Target, a tyrosine-specific protein phosphatase domain-containing protein from Chloroflexota: MDSFPFSKETYEAEWAIDGVLARAQRPGYPVDRPPAEAVHRWVDAALTLGVQSVICLLDYEQLSHYDHIELGDNGLLAHCRARGLNVAHIPADDYKTPPLSETELAEVWDAYQRLEKPVLVHCSAGRDRAGAAVEHIRALLGGG

Starting binder, an 81-residue minibinder: QLESFDEVMEKIQELLRRYNAENDALRAAIRAAAGDPARLAELEREQRERQLSSPKGERKARYDGEPIYRQYRPEILRQLQ

Predicted starting complex, target first:
């Protein structure tokens, strides 16, 4: 059985803080224009985990790849919203060092604070930008 | 004329530093425009355009090294002129 869009060779949706904060790769990673079924499975998996909100860190170029997939109106983010998820989009360029700037991290924290939990944070691979976001959130929640 | 890999990487790093600084300034301007919907929409369109045209080959080459530089070399050299 391997109908789940997240595989062991990628960042499956997983809890960074049990029941509160998850991280994942984007739907259908690493295929640039995955089939619509991959997006449906991704959203189904998030809903099954109980996720209420998504922080999407895809830059606009990465996000635009979903405009060519028949998901209904307006691409990936609108589809997630139609499926009942609250979505904040913080378009962060890929391939940076550090993966997120101080300004991007502040935007992530602001979004996290106002979004209904649990929150799923994702980027493309789920490793660098999403990892930095999760570590920042974790530090602020625990560093009190 | 033809520069070493290390010299090209230094130029890439400077280009990316400028690009990142401009993006950070744009993010700050977007936050400052929160009370002006027309200005906010204009700035968000600019952010989208910058990301659609971003120096992706340069970023990948800086991140992944020489094999990726060779893959994107024609594009990178155009950007560095």
């Amino acid at each position: 059985m391997d109908s789940f869009p997240f595989s062991k060779e990628t960042y499956e949706a997983e809890w960074a803080i049990d029941g509160v904060l998850a991280r994942a790769q984007r739907p259908g990673y690493p295929v640039d224009r995955p089939p619509a079924e991959a997006v449906h499975r991704w959203v189904d998996a998030a809903l099954t985990l109980g996720v209420q909100s998504v922080i999407c860190l895809l830059d606009y170029e990465q996000l635009s790849h979903y405009d060519h997939i028949e998901l209904g109106d307006n691409g990936l983010l609108a589809h997630c919203r139609a499926r009942g998820l609250n979505v904040a989009h913080i378009p962060a360029d890929d391939y940076k060092t550090p993966p997120l700037s101080e300004t991007e991290l502040a935007e992530v924290w602001d979004a996290y604070q106002r979004l209904e939990k649990p929150v799923l944070v994702h980027c493309s691979a789920g490793r660098d930008r999403a990892g930095a976001a999760v570590e920042h959130i974790r530090a602020l929640l625990g560093g009190g | 004329q033809l520069e070493s890999f290390d010299e090209v990487m230094e130029k890439i790093q400077e280009l990316l530093r400028r690009y990142n600084a401009e993006n950070d300034a744009l993010r700050a301007a977007i936050r400052a425009a929160a009370g002006d919907p027309a200005r906010l929409a204009e700035l968000e369109r600019e952010q989208r355009e910058r990301q659609l045209s971003s120096p992706k080959g340069e970023r990948k080459a800086r991140y992944d090294g020489e094999p990726i530089y060779r893959q994107y070399r024609p594009e990178i050299l155009r950007q560095l002129q």

The site on the target was largely acidic. It included a helical patch at Tyr60 and Glu61, a loop through Pro91, Asp93 and Tyr95, and a helix carrying Thr103, Glu104 and Glu107. All structures and outcomes here were computed, and none was tested experimentally. Each candidate was made by editing the best binder so far, called the template, and compared with it.

## Candidate 1

Aspartate 24 to tyrosine, arginine 59 to methionine and lysine 60 to arginine were together predicted to be very harmful. The binder shifted, giving up a hydrogen bond from position 24 to the target's Ser101 and a salt bridge from position 59 to its Asp93. Arg60 left the target's Tyr95 for Glu61, which apparently did not compensate.

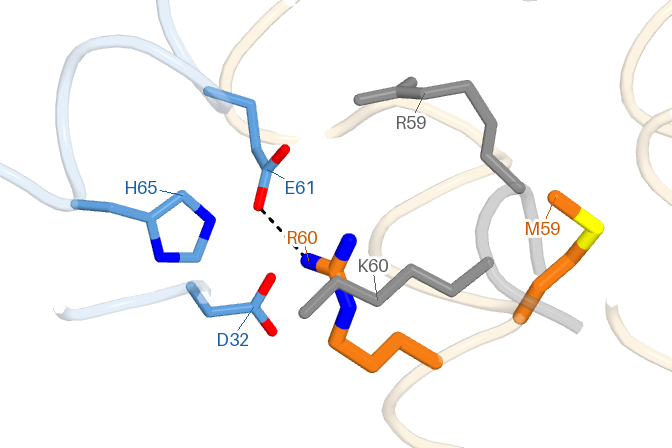
Arginine 59 to methionine and lysine 60 to arginine near target Asp32, Glu61 and His65, with the old binder overlaid on the new pose (old side chains gray, new orange, target blue). The close-ups each come from a single predicted structure, whose polar contacts are dashed; some don't hold up in repeat predictions, and the text doesn't count them.

## Candidate 2

Leucine 52 to phenylalanine, in the second helix, was predicted to improve binding. Leucine had packed against only the target's Glu61, whereas the ring also reached Tyr60 and Ser64, probably covering this patch more fully. This became the template.

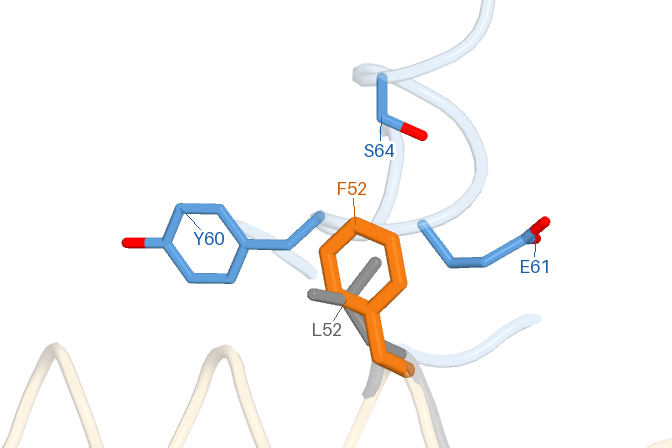
Leucine 52 to phenylalanine, with target Tyr60, Glu61 and Ser64.

## Candidate 3

With aspartate 64 to tyrosine and isoleucine 68 to tyrosine, predicted binding improved. Asp64 had only grazed the target's Tyr95, while Tyr64 packed against it. Position 68 made no lasting target contact before or after, so the aromatic pairing was the likelier cause, though it was not isolated. Both edits were kept.

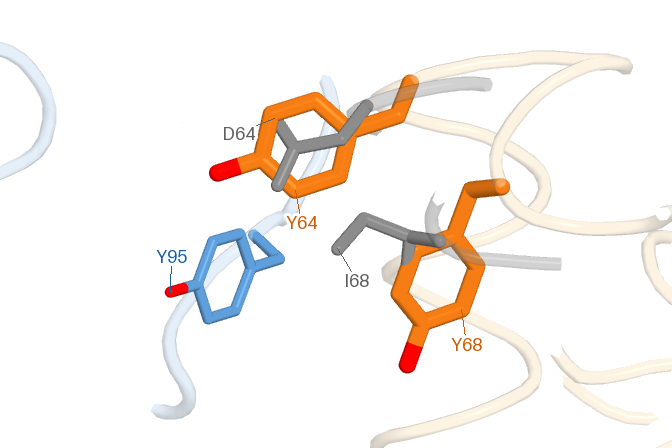
Aspartate 64 to tyrosine and isoleucine 68 to tyrosine, with target Tyr95.

## Candidate 4

Asparagine 23 to aspartate and phenylalanine 52 to leucine left predicted binding about unchanged. Position 23 traded a hydrogen bond to the target's Asp93 for a negative charge near Asp93 and Glu104, and Leu52 retained only Glu61. Both changes looked unfavorable, so the contacts did not explain the result. The template stayed.

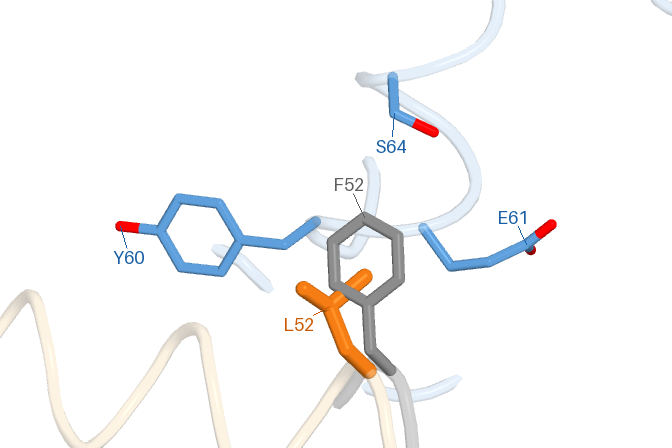
Phenylalanine 52 to leucine, with target Tyr60, Glu61 and Ser64.

## Candidate 5

Lysine 56 to arginine and lysine 60 to methionine were predicted to destabilize the complex greatly. Position 56 abandoned its salt bridge with the target's Glu61 for Asp94, Tyr95 and Lys96, while position 60 lost Tyr95. The binder shifted and its Arg59 separated from the target's Asp93, so the damage may have come from the wider rearrangement.

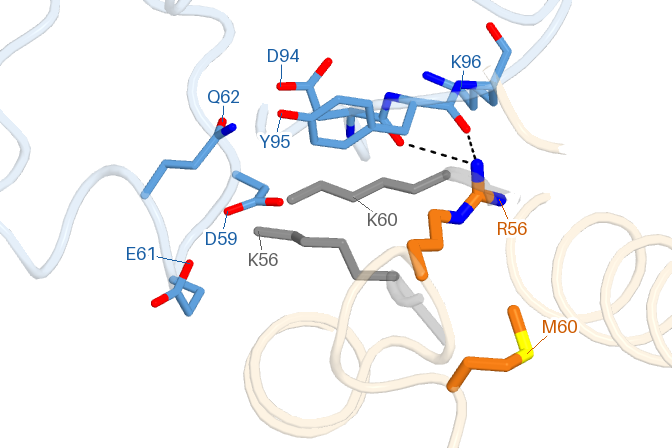
Lysine 56 to arginine and lysine 60 to methionine, with target Asp59, Glu61, Gln62, Asp94, Tyr95 and Lys96.

## Candidate 6

Tyrosine 19 to serine, alanine 28 to leucine and glycine 57 to histidine were jointly predicted to be helpful. Ser19 gave up the tyrosine's hydrogen bond and packing with the target's Asp93, but the longer Leu28 reached its Thr103. Position 57 remained without a stable target contact. The new packing may have helped, although no single edit could be credited. All three entered the template.

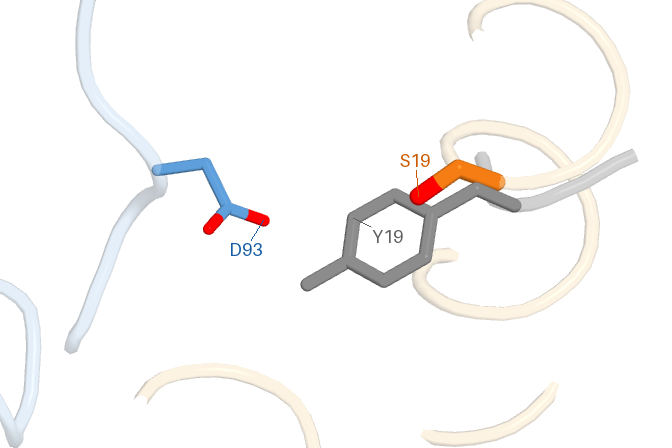
Tyrosine 19 to serine, with target Asp93.

## Candidate 7

Arginine 31 to histidine, glutamate 44 to tyrosine and glutamine 47 to valine were predicted to impair binding severely. The binder could no longer be placed reliably. In the template, Arg31 had formed a salt bridge with the target's Asp110, while Gln47 had rested on its Tyr60 and Glu44 had brushed it. Histidine, shorter and mostly neutral, plausibly could not sustain that bridge.

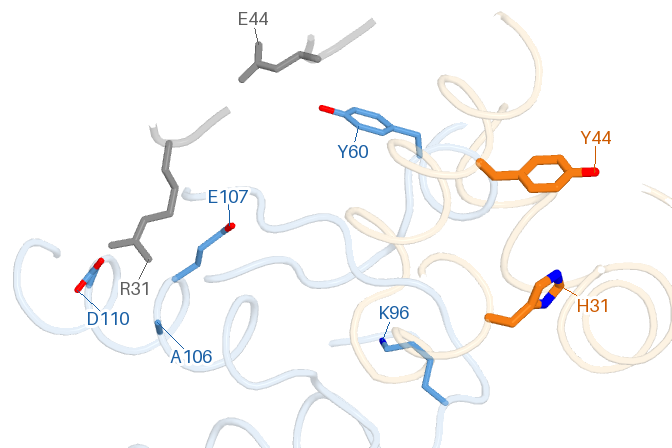
Arginine 31 to histidine and glutamate 44 to tyrosine, overlaid on the earlier pose, with target Tyr60, Lys96, Ala106, Glu107 and Asp110.

## Candidate 8

Glutamine 51 to arginine reduced predicted binding. The glutamine had packed against the target's Asp59, Tyr60 and Pro91 and hydrogen-bonded to the backbone of the latter two. Arginine lay against Tyr60 and Glu61 without those bonds, and the binder's Phe52 lost its packing. Even on an acidic surface, a well-fitted amide seemed to be worth more than a positive charge.

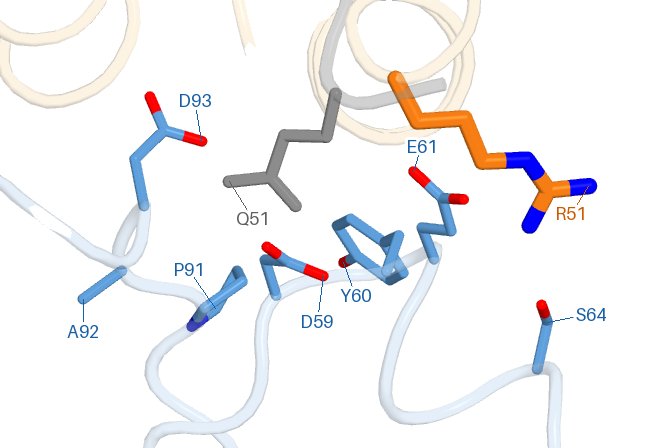
Glutamine 51 to arginine, with target Asp59, Tyr60, Glu61, Ser64, Pro91, Ala92 and Asp93.

## Candidate 9

Arginine 27 to isoleucine, glutamine 47 to aspartate and arginine 62 to lysine were predicted to be very harmful. No dependable binding arrangement emerged. Arg27 had formed salt bridges with the target's Glu104 and Glu107 and a hydrogen bond to its Pro91 backbone, which an isoleucine side chain cannot do. That was a likely cause, but Gln47's packing on the target's Tyr60 and Arg62's bond to its Tyr95 backbone were also at stake.

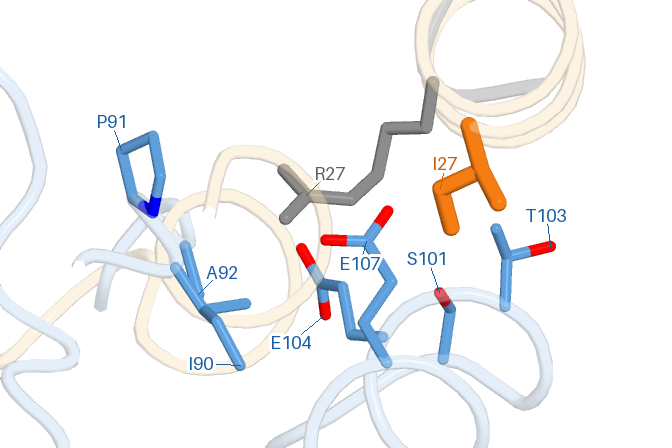
Arginine 27 to isoleucine, overlaid on the earlier pose, with target Ile90, Pro91, Ala92, Ser101, Thr103, Glu104 and Glu107.

## Candidate 10

Glutamine 47 to leucine was predicted to be harmless. Both side chains packed against the target's Tyr60, suggesting that this contact did not need the amide. With no gain, the template was retained.

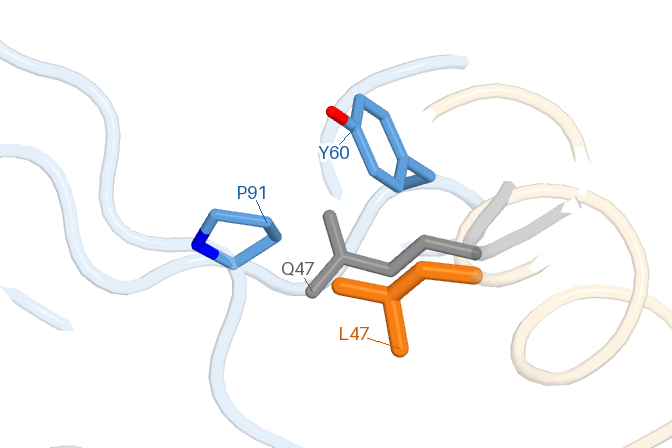
Glutamine 47 to leucine, with target Tyr60 and Pro91.

## Candidate 11

Lysine 60 to methionine alone made little difference to predicted binding. Methionine preserved the packing against the target's Tyr95, so the lysine's charge appeared dispensable. New contacts with the target's N-terminal stretch, including Phe6, brought no clear benefit, and the edit was not kept.

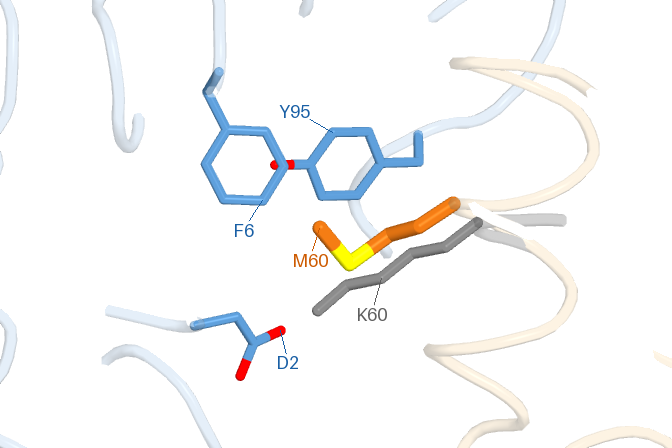
Lysine 60 to methionine, with target Asp2, Phe6 and Tyr95.

## Candidate 12

Arginine 31 to lysine, glutamate 44 to leucine and arginine 59 to threonine were predicted to destabilize the complex. Lys31 maintained the salt bridge to the target's Asp110, and position 44 still only skimmed its Tyr60. The clearest change was at position 59, where the short, neutral threonine touched the target's Tyr95 instead of Asp93, making it the main suspect.

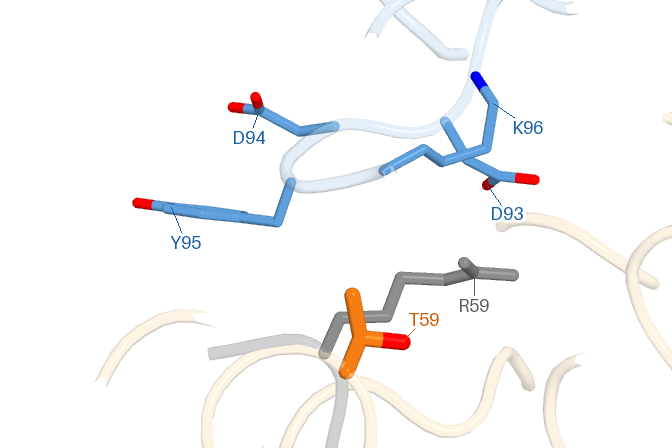
Arginine 59 to threonine, with target Asp93, Asp94, Tyr95 and Lys96.

## Candidate 13

After serine 54 to threonine and lysine 56 to arginine, predicted binding was essentially unchanged. Loop position 54 stayed at the fringe of the target's Asp93. Arg56 kept the lysine's salt bridge to the target's Asp59 and added one to Glu61, without evident benefit. Neither edit was adopted.

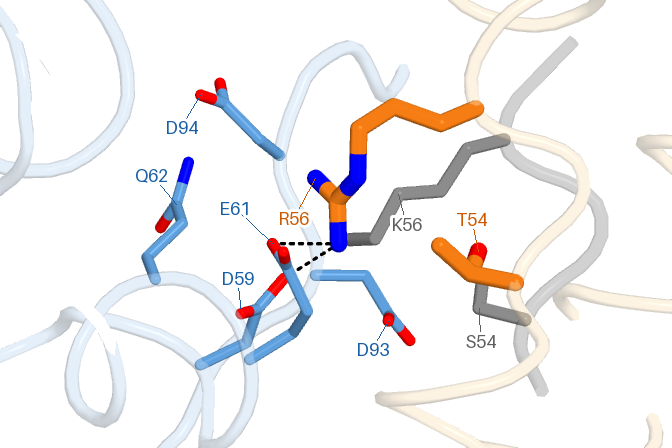
Lysine 56 to arginine and serine 54 to threonine, with target Asp59, Glu61, Gln62, Asp93 and Asp94.

## Candidate 14

Arginine 59 to valine and tyrosine 63 to aspartate sharply reduced predicted binding. Val59 moved from the target's Asp93 to Tyr95. Asp63 lost the tyrosine's hydrogen bond to the target's Asp128 and most of its contact with Tyr95, from which the binder's Lys60 and Tyr64 also withdrew. The cluster around that ring seemed to have come apart.

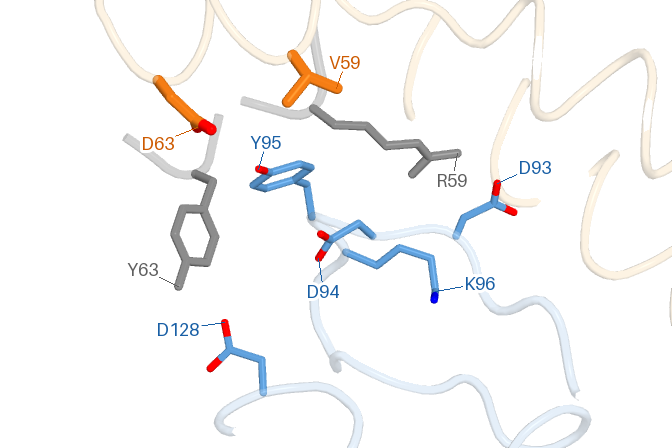
Arginine 59 to valine and tyrosine 63 to aspartate, with target Asp93, Asp94, Tyr95, Lys96 and Asp128.

## Candidate 15

Lysine 56 to arginine by itself was predicted to be harmless, and was not kept. Arginine formed salt bridges with the target's Asp59 and Glu61, where lysine had bridged only to Asp59, yet either positive residue seemed sufficient. Both edits of candidate 5 had now been tolerated singly, so its outcome may have reflected their combination or the earlier template.

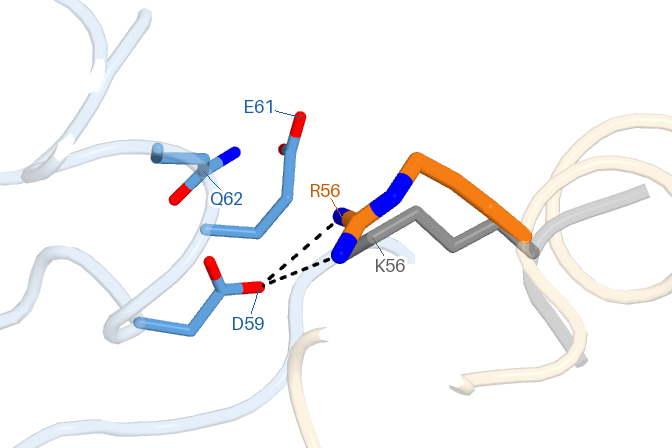
Lysine 56 to arginine, with target Asp59, Glu61 and Gln62.

## Candidate 16

Aspartate 24 to glutamate had no clear effect on predicted binding. The longer side chain kept the hydrogen bond to the target's Ser101, added one to Thr103 and no longer sat close to the like-charged Glu104. However, the binder's Leu28 lost its packing on Thr103, perhaps cancelling the gain. The template stayed.

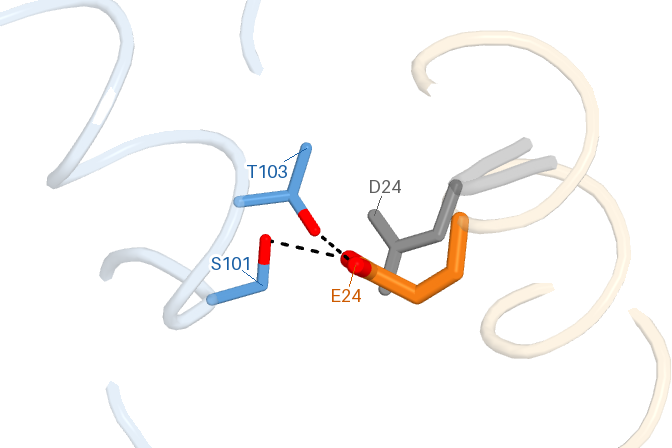
Aspartate 24 to glutamate, with target Ser101 and Thr103.

## The resulting design

Candidate 6 was the best overall, with a confidently modelled interface and much better predicted binding than the start. It carried Ser19, Leu28, Phe52, His57, Tyr64 and Tyr68.

Final binder: QLESFDEVMEKIQELLRRSNAENDALRLAIRAAAGDPARLAELEREQRERQFSSPKHERKARYYGEPYYRQYRPEILRQLQ

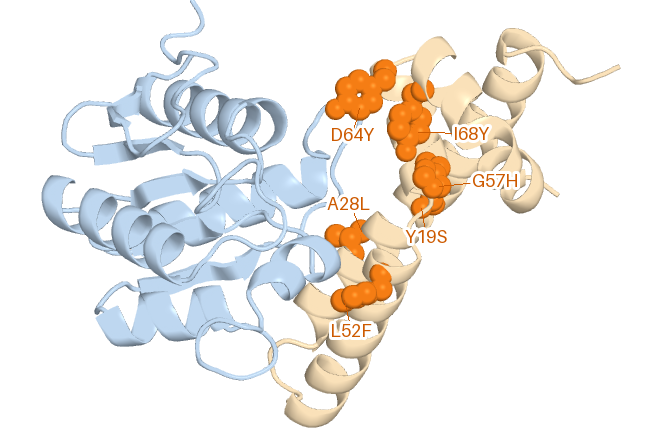
The whole final complex, with the target pale blue, the binder pale orange and side chains differing from the start as orange spheres.

The predictions favored long, positive side chains facing the target's acids: Arg27 at Glu104 and Glu107, Arg31 at Asp110, lysine or arginine 56 at Asp59 and Glu61, and Arg59 at Asp93. They also favored packing around the target's two exposed tyrosines. Tyr60 suited glutamine or leucine at binder position 47 and Phe52, although reverting the latter alongside another edit cost little. Tyr95 suited the binder's Tyr63 and Tyr64, with lysine or methionine at 60. Gln51 supplied backbone hydrogen bonds, and aspartate or glutamate 24 bonded to the target's Ser101.

The predictions argued against arginine at binder position 51. They also disfavored replacing Arg27, Arg31 or Arg59 with uncharged residues, or Tyr63 with aspartate, though those edits were only tried in combinations. Extra contacts alone did not guarantee better predicted binding.